# Mutating a minibinder against a Pseudomonadota anti-sigma factor

A phenylalanine on a β-strand, with small side chains and charged residues around it, marks the site on this target, an anti-sigma factor from Pseudomonadota (possibly a single domain of it). The binder is a helical protein of 77 residues. Every structure and binding outcome here comes from computation, not measurement.

Target sequence: MFVNADFTRRAVVATDQYEWVDSPQSGVERILLDRLGGEKARATSIVRYAPASCFPRHQHPGGEEILVLAGEFFADGQRYIRGSWIRLPAGEYPDIVAAENGATVYLNTGHLAGVVAGVAPW

Starting binder: SPLSEEEKEELRRLMRRFDRRFSELLGRGNMRPVYRFVVAAARIMSRLAAGDEEMQEEAKELLLRWFRRIREAERRQ

Structure prediction before any mutation:
Amino acid sequence: MFVNADFTRRAVVATDQYEWVDSPQSGVERILLDRLGGEKARATSIVRYAPASCFPRHQHPGGEEILVLAGEFFADGQRYIRGSWIRLPAGEYPDIVAAENGATVYLNTGHLAGVVAGVAPW
Amino acid sequence: SPLSEEEKEELRRLMRRFDRRFSELLGRGNMRPVYRFVVAAARIMSRLAAGDEEMQEEAKELLLRWFRRIREAERRQ
Repeated sequence: MFVNADFTRRAVVATDQYEWVDSPQSGVERILLDRLGGEKARATSIVRYAPASCFPRHQHPGGEEILVLAGEFFADGQRYIRGSWIRLPAGEYPDIVAAENGATVYLNTGHLAGVVAGVAPW
Repeated sequence: SPLSEEEKEELRRLMRRFDRRFSELLGRGNMRPVYRFVVAAARIMSRLAAGDEEMQEEAKELLLRWFRRIREAERRQ
């Protein structure tokens, strides 16, 4: 699936254009801002986690970057509130639990895969 | 799949034990162990309640009570 995949063009998704789509994972909704292929491809999204939802440890081979926009979640003995920025390199990610008001995050995935000096992975 | 009544009672007993441990940790004043415990306990309860809507809701309600108590403790700091 390709969404706003021409990085030579400006793309805008204003808040009144948001289209929340259910994730296969229960308790998760997302807005795709861009996507360059399948599930493990590079993507940018806004993700909303339901209150008190728990998401188990998983693998993400292309890394992940998270900015908390609203609500909060807990992971690795830490509480991450609005404004928290987290970069997770490729590998295993910890279990997380969204708090009583859920959590909404800006999520960039797969953007760390294959980036090396002098080579264009995309 | 739904749990048997015996399995539900076992899970409720575990949830009561988790609640006692949560209260002990919360009372110590260091929030890092509290946050770590909440995530670990939530993971276990989610696994054990899988396929049973009643037990999923009971586990969610316990977590919501824990979050309220965490908020209260943080306000005093």

At the start, binder Tyr35 and Val39 on helix 2 and Phe67 on helix 3 meet that phenylalanine, target Phe74. Target Glu72, Arg79, Asp95 and Glu100 form salt bridges with the binder. Each mutant is built on the best design so far, and its mutations carry forward only where stated.

## Mutant 1: E74W

Binder Glu74, on helix 3, lies against target Arg79 in a salt bridge. The predicted outcome of E74W is a loss of binding. Tryptophan only grazes Arg79, and binder Arg71 loses its bridge to target Glu72, so the bulky ring may disturb the neighbouring charge pairs.

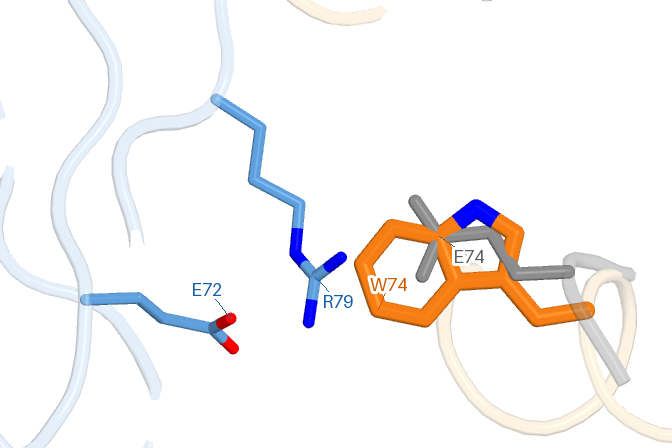
E74W near target Glu72 and Arg79, with the old side chain gray, the new one orange and target residues blue. These views use one predicted model apiece and draw its polar contacts as dashes; the text goes by what most predictions agree on, which may be fewer bonds.

## Mutant 2: S46V, L63I, F67L

Binder Ser46, on helix 2, has no steady contact; on helix 3, Leu63 touches target Ala52, and Phe67 covers target Ala52, Phe74, Val97, Ala99 and Glu100. Should these mutations be made, predicted recognition stays about the same. Both helix 3 replacements keep their partners, valine brushes target Cys54, and binder Arg68 gains a bridge to target Glu100 as other packing there is lost. Gains and losses may cancel.

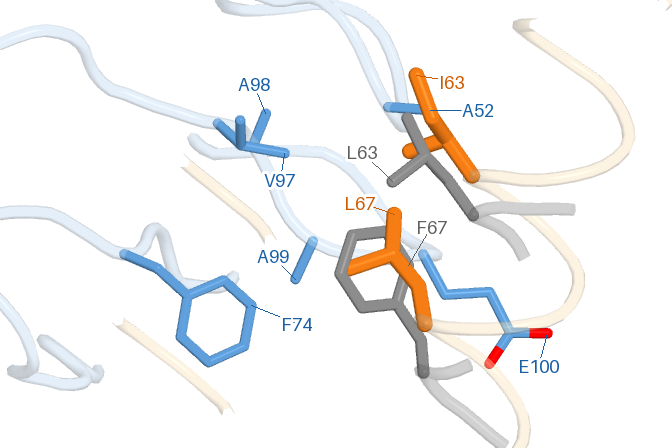
F67L and L63I with target Ala52, Phe74, Val97 and Glu100.

## Mutant 3: S46N, R71E, E74D

Binder Ser46 lacks a partner, Arg71 on helix 3 bridges target Glu72 and Glu100, and binder Glu74 pairs with target Arg79. The prediction classes this mutant as affinity-reducing. Asparagine skims target Cys54 and both new acids pair with Arg79, but position 71 now sets a negative charge beside target Glu72. Trading attraction for repulsion plausibly contributes.

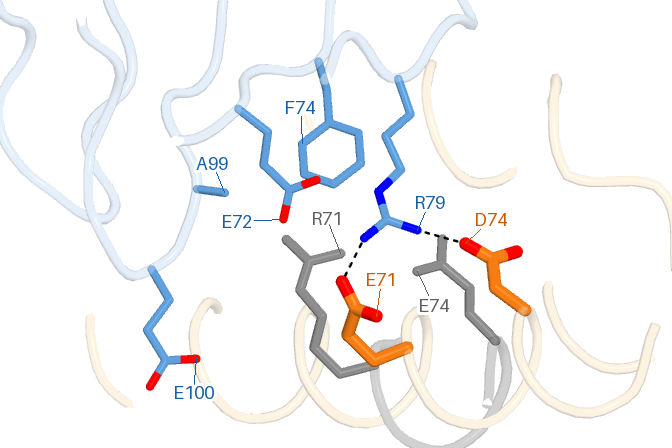
R71E and E74D with target Glu72, Arg79 and Glu100.

## Mutant 4: A42L, E74D

Binder Ala42, on helix 2, rests on target Cys54, while binder Glu74 bridges target Arg79. This variant is expected to bind far more weakly than the best design so far. No reliable bound arrangement emerges. Leucine may be too large for alanine's space, though its effect cannot be separated from that of E74D.

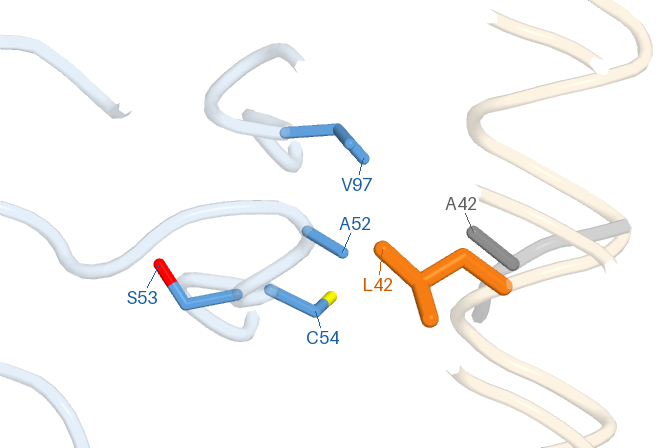
A42L with target Ala52, Ser53, Cys54 and Val97.

## Mutant 5: L63N, L64V, R71A

Both binder leucines touch target Ala52, Leu64 also reaches target Glu100, and binder Arg71 bridges target Glu72 and Glu100. Carrying these mutations, the binder is severely impaired in predicted binding. Its placement becomes uncertain, perhaps because helix 3 gives up nonpolar surface and a positive charge together.

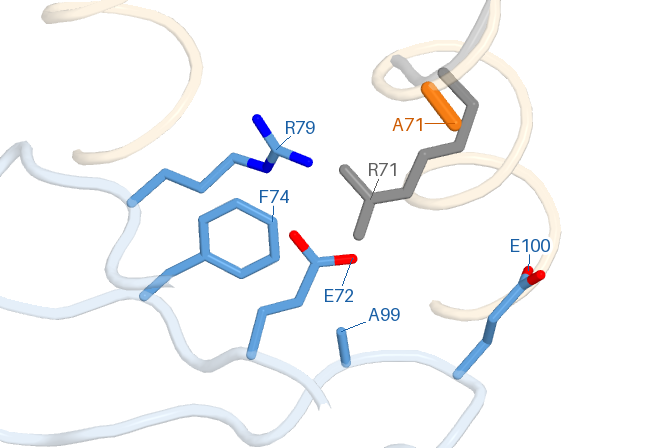
R71A with target Glu72, Arg79 and Glu100.

## Mutant 6: R43K, R71L

Binder Arg43, on helix 2, touches target Pro56 and bridges target Asp95; binder Arg71 pairs with target Glu72 and Glu100. The computed outcome is a loss of binding. Lysine keeps the Asp95 bridge without reaching Pro56, while leucine scarcely meets the glutamates. Losing the bridges from position 71 is a likely cost, though it is not tested alone.

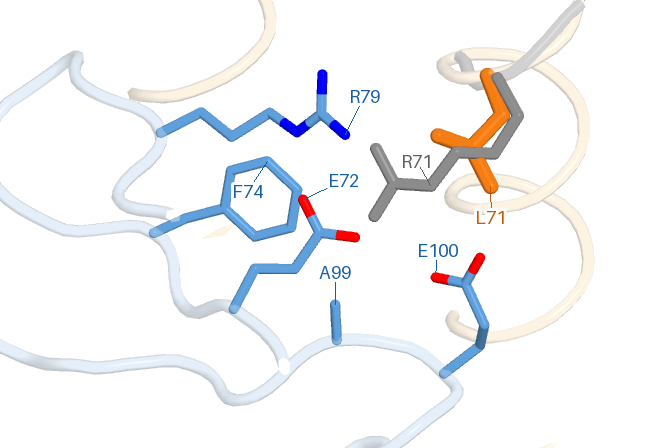
R71L with target Glu72, Arg79 and Glu100.

## Mutant 7: Y35H, R36M, F67Y

Binder Tyr35 lies across target Phe74, Gly77, Gln78 and Arg79. Binder Arg36 touches target Gly77, and binder Phe67 covers the patch around target Val97. Should all three change, recognition is predicted to deteriorate sharply. There is no trustworthy complex to inspect, but more polar rings at 35 and 67 may pack poorly around target Phe74.

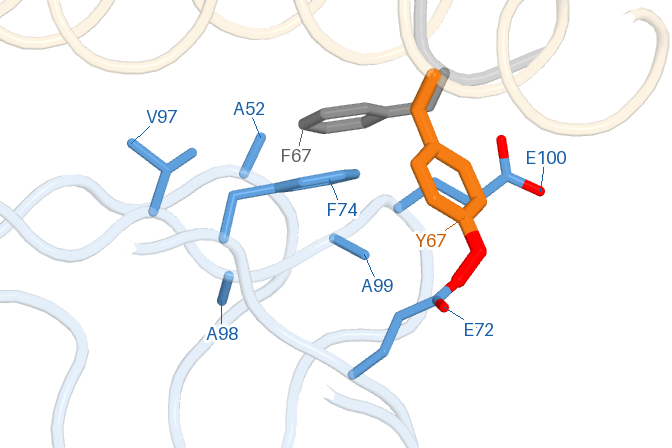
F67Y with target Ala52, Phe74, Val97 and Glu100.

## Mutant 8: S46F

Binder Ser46 makes no lasting contact with the target. S46F is classed as affinity-enhancing in the prediction. The new ring settles against target Cys54, probably covering nonpolar surface that serine is too short to reach. Binder Arg71 stops packing against target Glu100 but keeps the salt bridge. S46F carries forward.

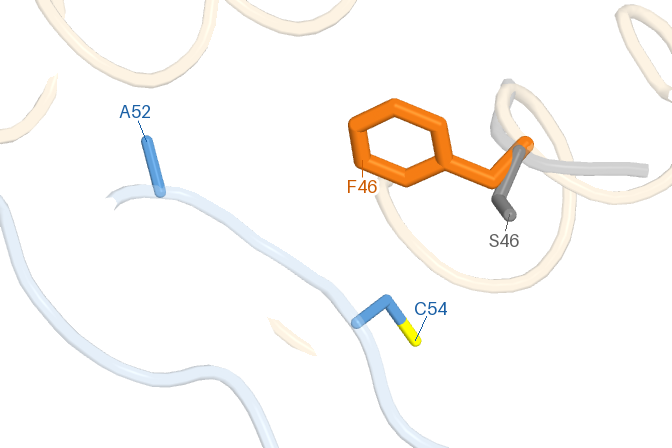
S46F with target Ala52 and Cys54.

## Mutant 9: R32L

Binder Arg32, on helix 2, now only skims target Asp76, Gly77 and Gln78. The R32L variant is expected to bind more weakly than the best design so far. Leucine brushes Gly77 and Gln78, and binder Tyr35 loses contact with the latter. This lightly engaged position may prefer a positive charge near the target's aspartate.

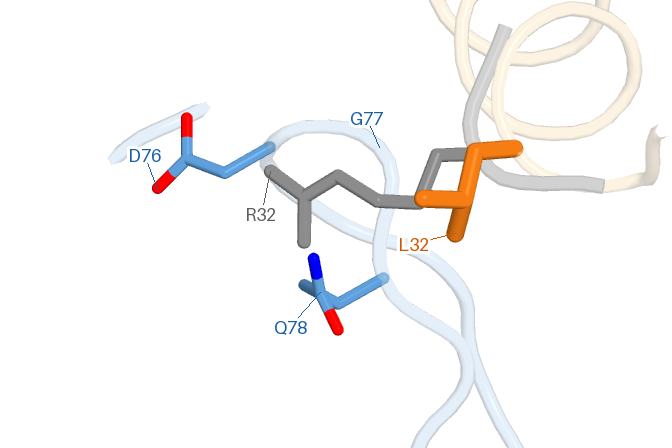
R32L with target Asp76, Gly77 and Gln78.

## Mutant 10: Y35V, L64A, E74W

Binder Tyr35 covers target Phe74 and Gly77 through Arg79, binder Leu64 meets target Ala52 and Glu100, and binder Glu74 bridges target Arg79. With these mutations, modelled binding is greatly impaired. The binder finds no dependable position. E74W is already unfavorable alone, and shrinking two packing residues probably adds to the cost.

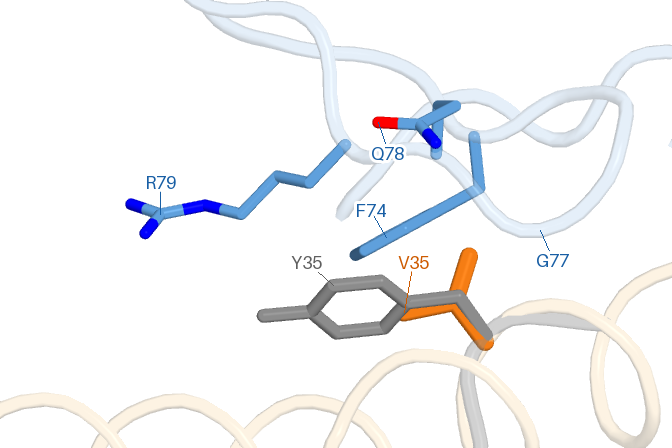
Y35V, laid onto the earlier design's pose, with target Phe74, Gly77, Gln78 and Arg79.

## Mutant 11: Y35E

Here binder Tyr35, spanning target Phe74, Gly77, Gln78 and Arg79, changes alone. The predicted outcome of Y35E is a large loss of binding. Glutamate still touches Phe74 and gains a bridge to Arg79, but leaves Gly77 and Gln78. A charge pair apparently cannot replace the ring's broad packing.

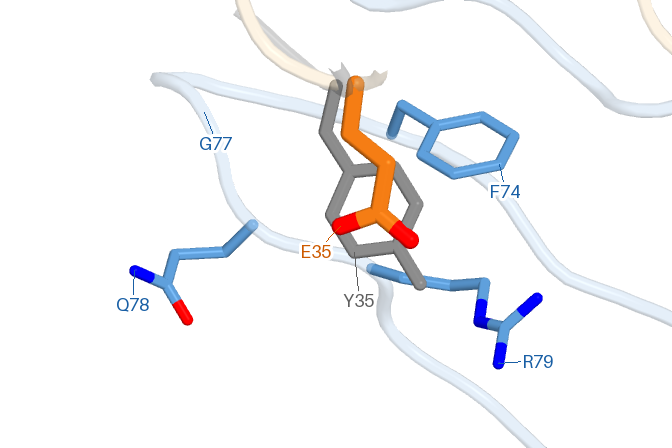
Y35E with target Phe74, Gly77, Gln78 and Arg79.

## Mutant 12: R36Q, L63F

Binder Arg36 rests on target Gly77, and binder Leu63 on target Ala52. Should both be replaced, recognition is expected to deteriorate. Glutamine keeps the Gly77 contact, whereas phenylalanine has no steady partner. The ring may fit poorly, or the lost positive charge may matter.

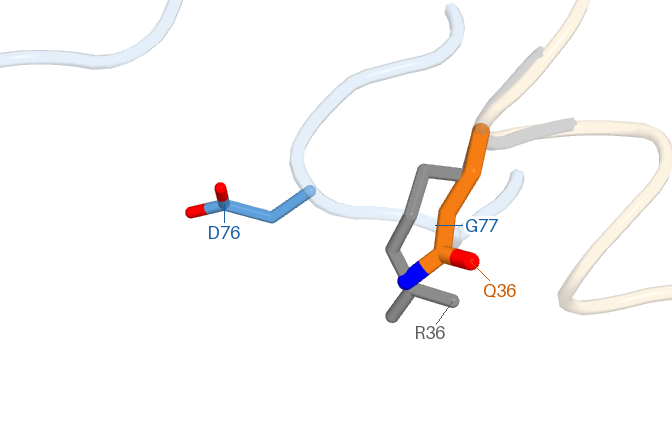
R36Q with target Asp76 and Gly77.

## Mutant 13: Y35M

Binder Tyr35 lays its ring over target Phe74, Gly77, Gln78 and Arg79. The computed classification of Y35M is affinity-reducing. Methionine reaches the same residues, which suggests that a flexible chain serves them less well than tyrosine's flat, rigid ring.

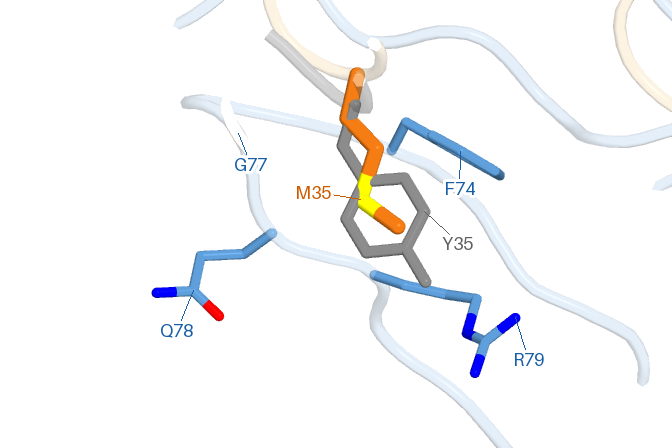
Y35M with target Phe74, Gly77, Gln78 and Arg79.

## Mutant 14: E6G, R43K

Binder Glu6, on helix 1, has no steady target contact, while binder Arg43 lies against target Asp95 in a salt bridge. This variant is predicted to bind more strongly than the best design so far. Glycine gains no partner and lysine keeps the same bridge, so the contacts do not explain the gain. Both mutations carry forward.

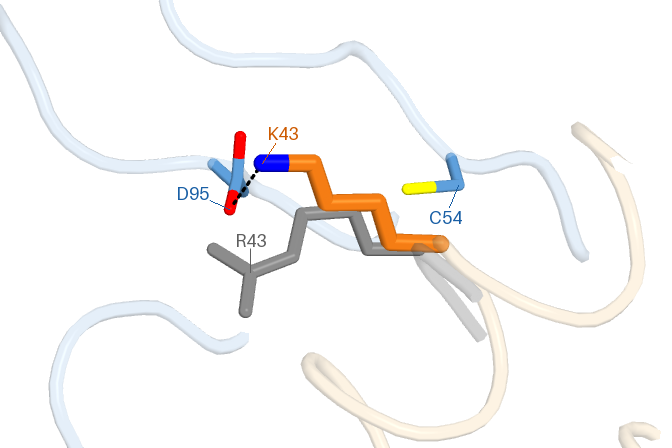
R43K with target Cys54 and Asp95.

## Mutant 15: R20A, N30D, E74L

Binder Arg20 (helix 1) and Asn30 (a loop) lack steady target contacts; binder Glu74 bridges target Arg79. Carrying these mutations, the binder improves in predicted binding. Leucine lies against Arg79, positions 20 and 30 remain unengaged, and binder Leu63 leaves target Ala52. Packing along arginine's hydrocarbon stem may stand in for the bridge, but no single mutation can be credited. All three carry forward.

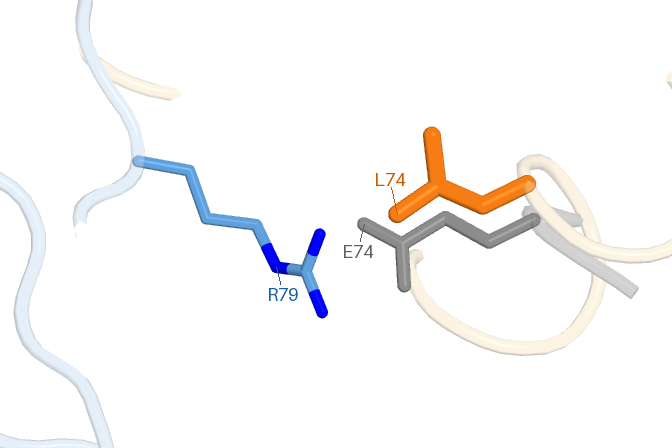
E74L with target Arg79.

## Mutant 16: F67L

Binder Phe67 covers target Ala52, Phe74, Val97, Ala99 and Glu100. The modelled outcome of F67L is a large loss of binding. Leucine misses Val97, and binder Arg71 loses its bridge to target Glu72. In mutant 2, leucine keeps Val97 and is tolerated, so whether it fills this patch seems to depend on the surrounding sequence.

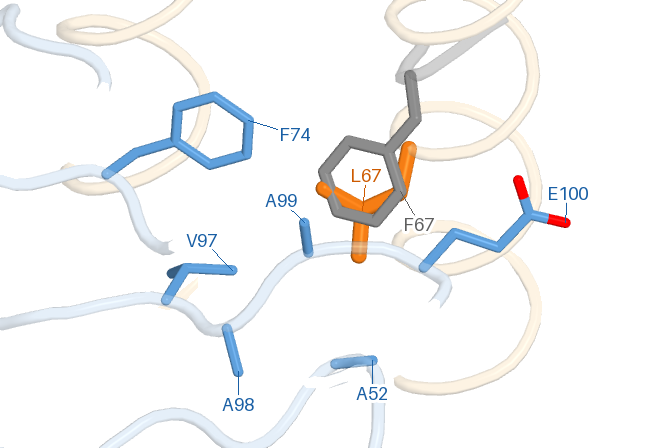
F67L with target Ala52, Phe74, Val97 and Glu100.

## Mutant 17: Y35H

Binder Tyr35 still contacts target Phe74, Gly77, Gln78 and Arg79. Should Y35H be made, predicted recognition deteriorates greatly. Histidine keeps all but Gln78. Aromaticity alone appears insufficient when the ring is smaller and more polar.

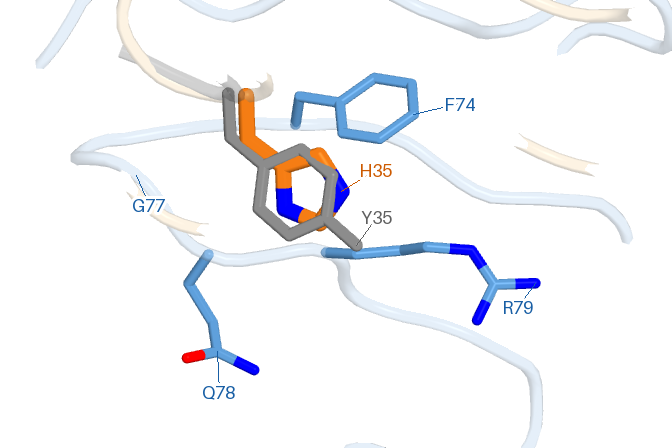
Y35H with target Phe74, Gly77, Gln78 and Arg79.

## Mutant 18: K60L

Binder Lys60, on helix 3, leans on target Ala52. K60L is predicted to be strongly affinity-reducing. The mutant cannot be placed reliably on the target, and lysine's modest contact does not explain so large an effect.

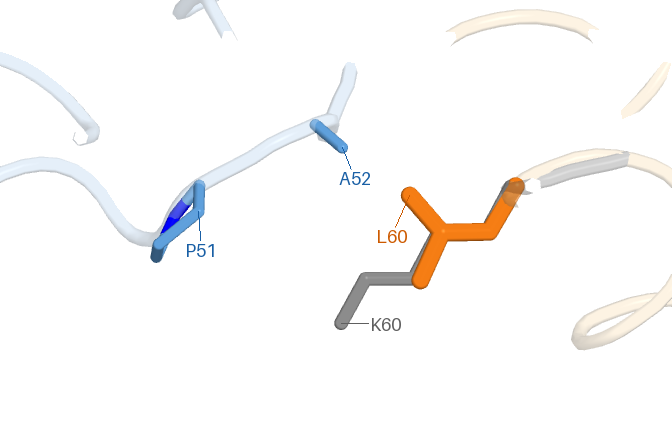
K60L, laid onto the earlier design's pose, with target Pro51 and Ala52.

## The final design

The best design overall is mutant 15, carrying E6G, R20A, N30D, R43K, S46F and E74L. Its interface is modelled with confidence, and its predicted binding is far better than that of the starting binder.

Final binder: SPLSEGEKEELRRLMRRFDARFSELLGRGDMRPVYRFVVAAAKIMFRLAAGDEEMQEEAKELLLRWFRRIREALRRQ

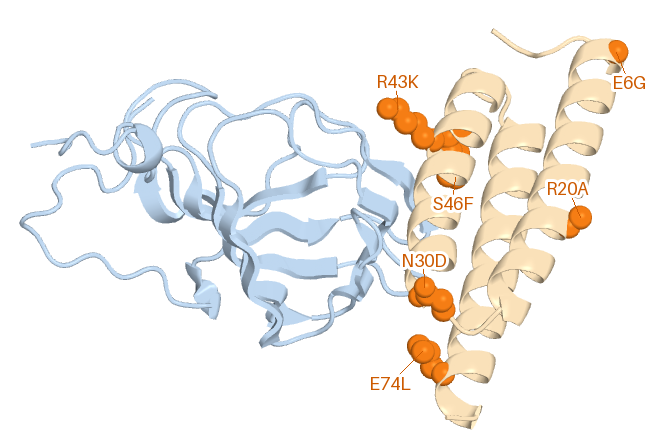
The final complex, with the target pale blue, the binder pale orange and side chains that differ from the start as orange spheres.

## What this target wants from a binder

The predictions favor a nonpolar core around target Phe74 and Val97, built on binder Tyr35 and Phe67 and accompanied by Val39 and Ile70, neither of which is varied. They also favor phenylalanine at binder position 46, extending the packing over target Cys54.

Around that core, the favored designs have a positive residue at 43 facing target Asp95 and arginine at 71 facing target Glu72 and Glu100, and they retain binder Arg32 and Lys60. Binder position 74 needs no salt bridge, since leucine against target Arg79 is compatible with the best prediction.

The predictions disfavor glutamate, histidine or methionine at binder position 35, tryptophan at 74, and leucine at 32, at 60 or, in the final design, at 67. With less certainty, because these mutations come only in combinations, they also argue against enlarging binder Ala42 or removing the positive charge at 71.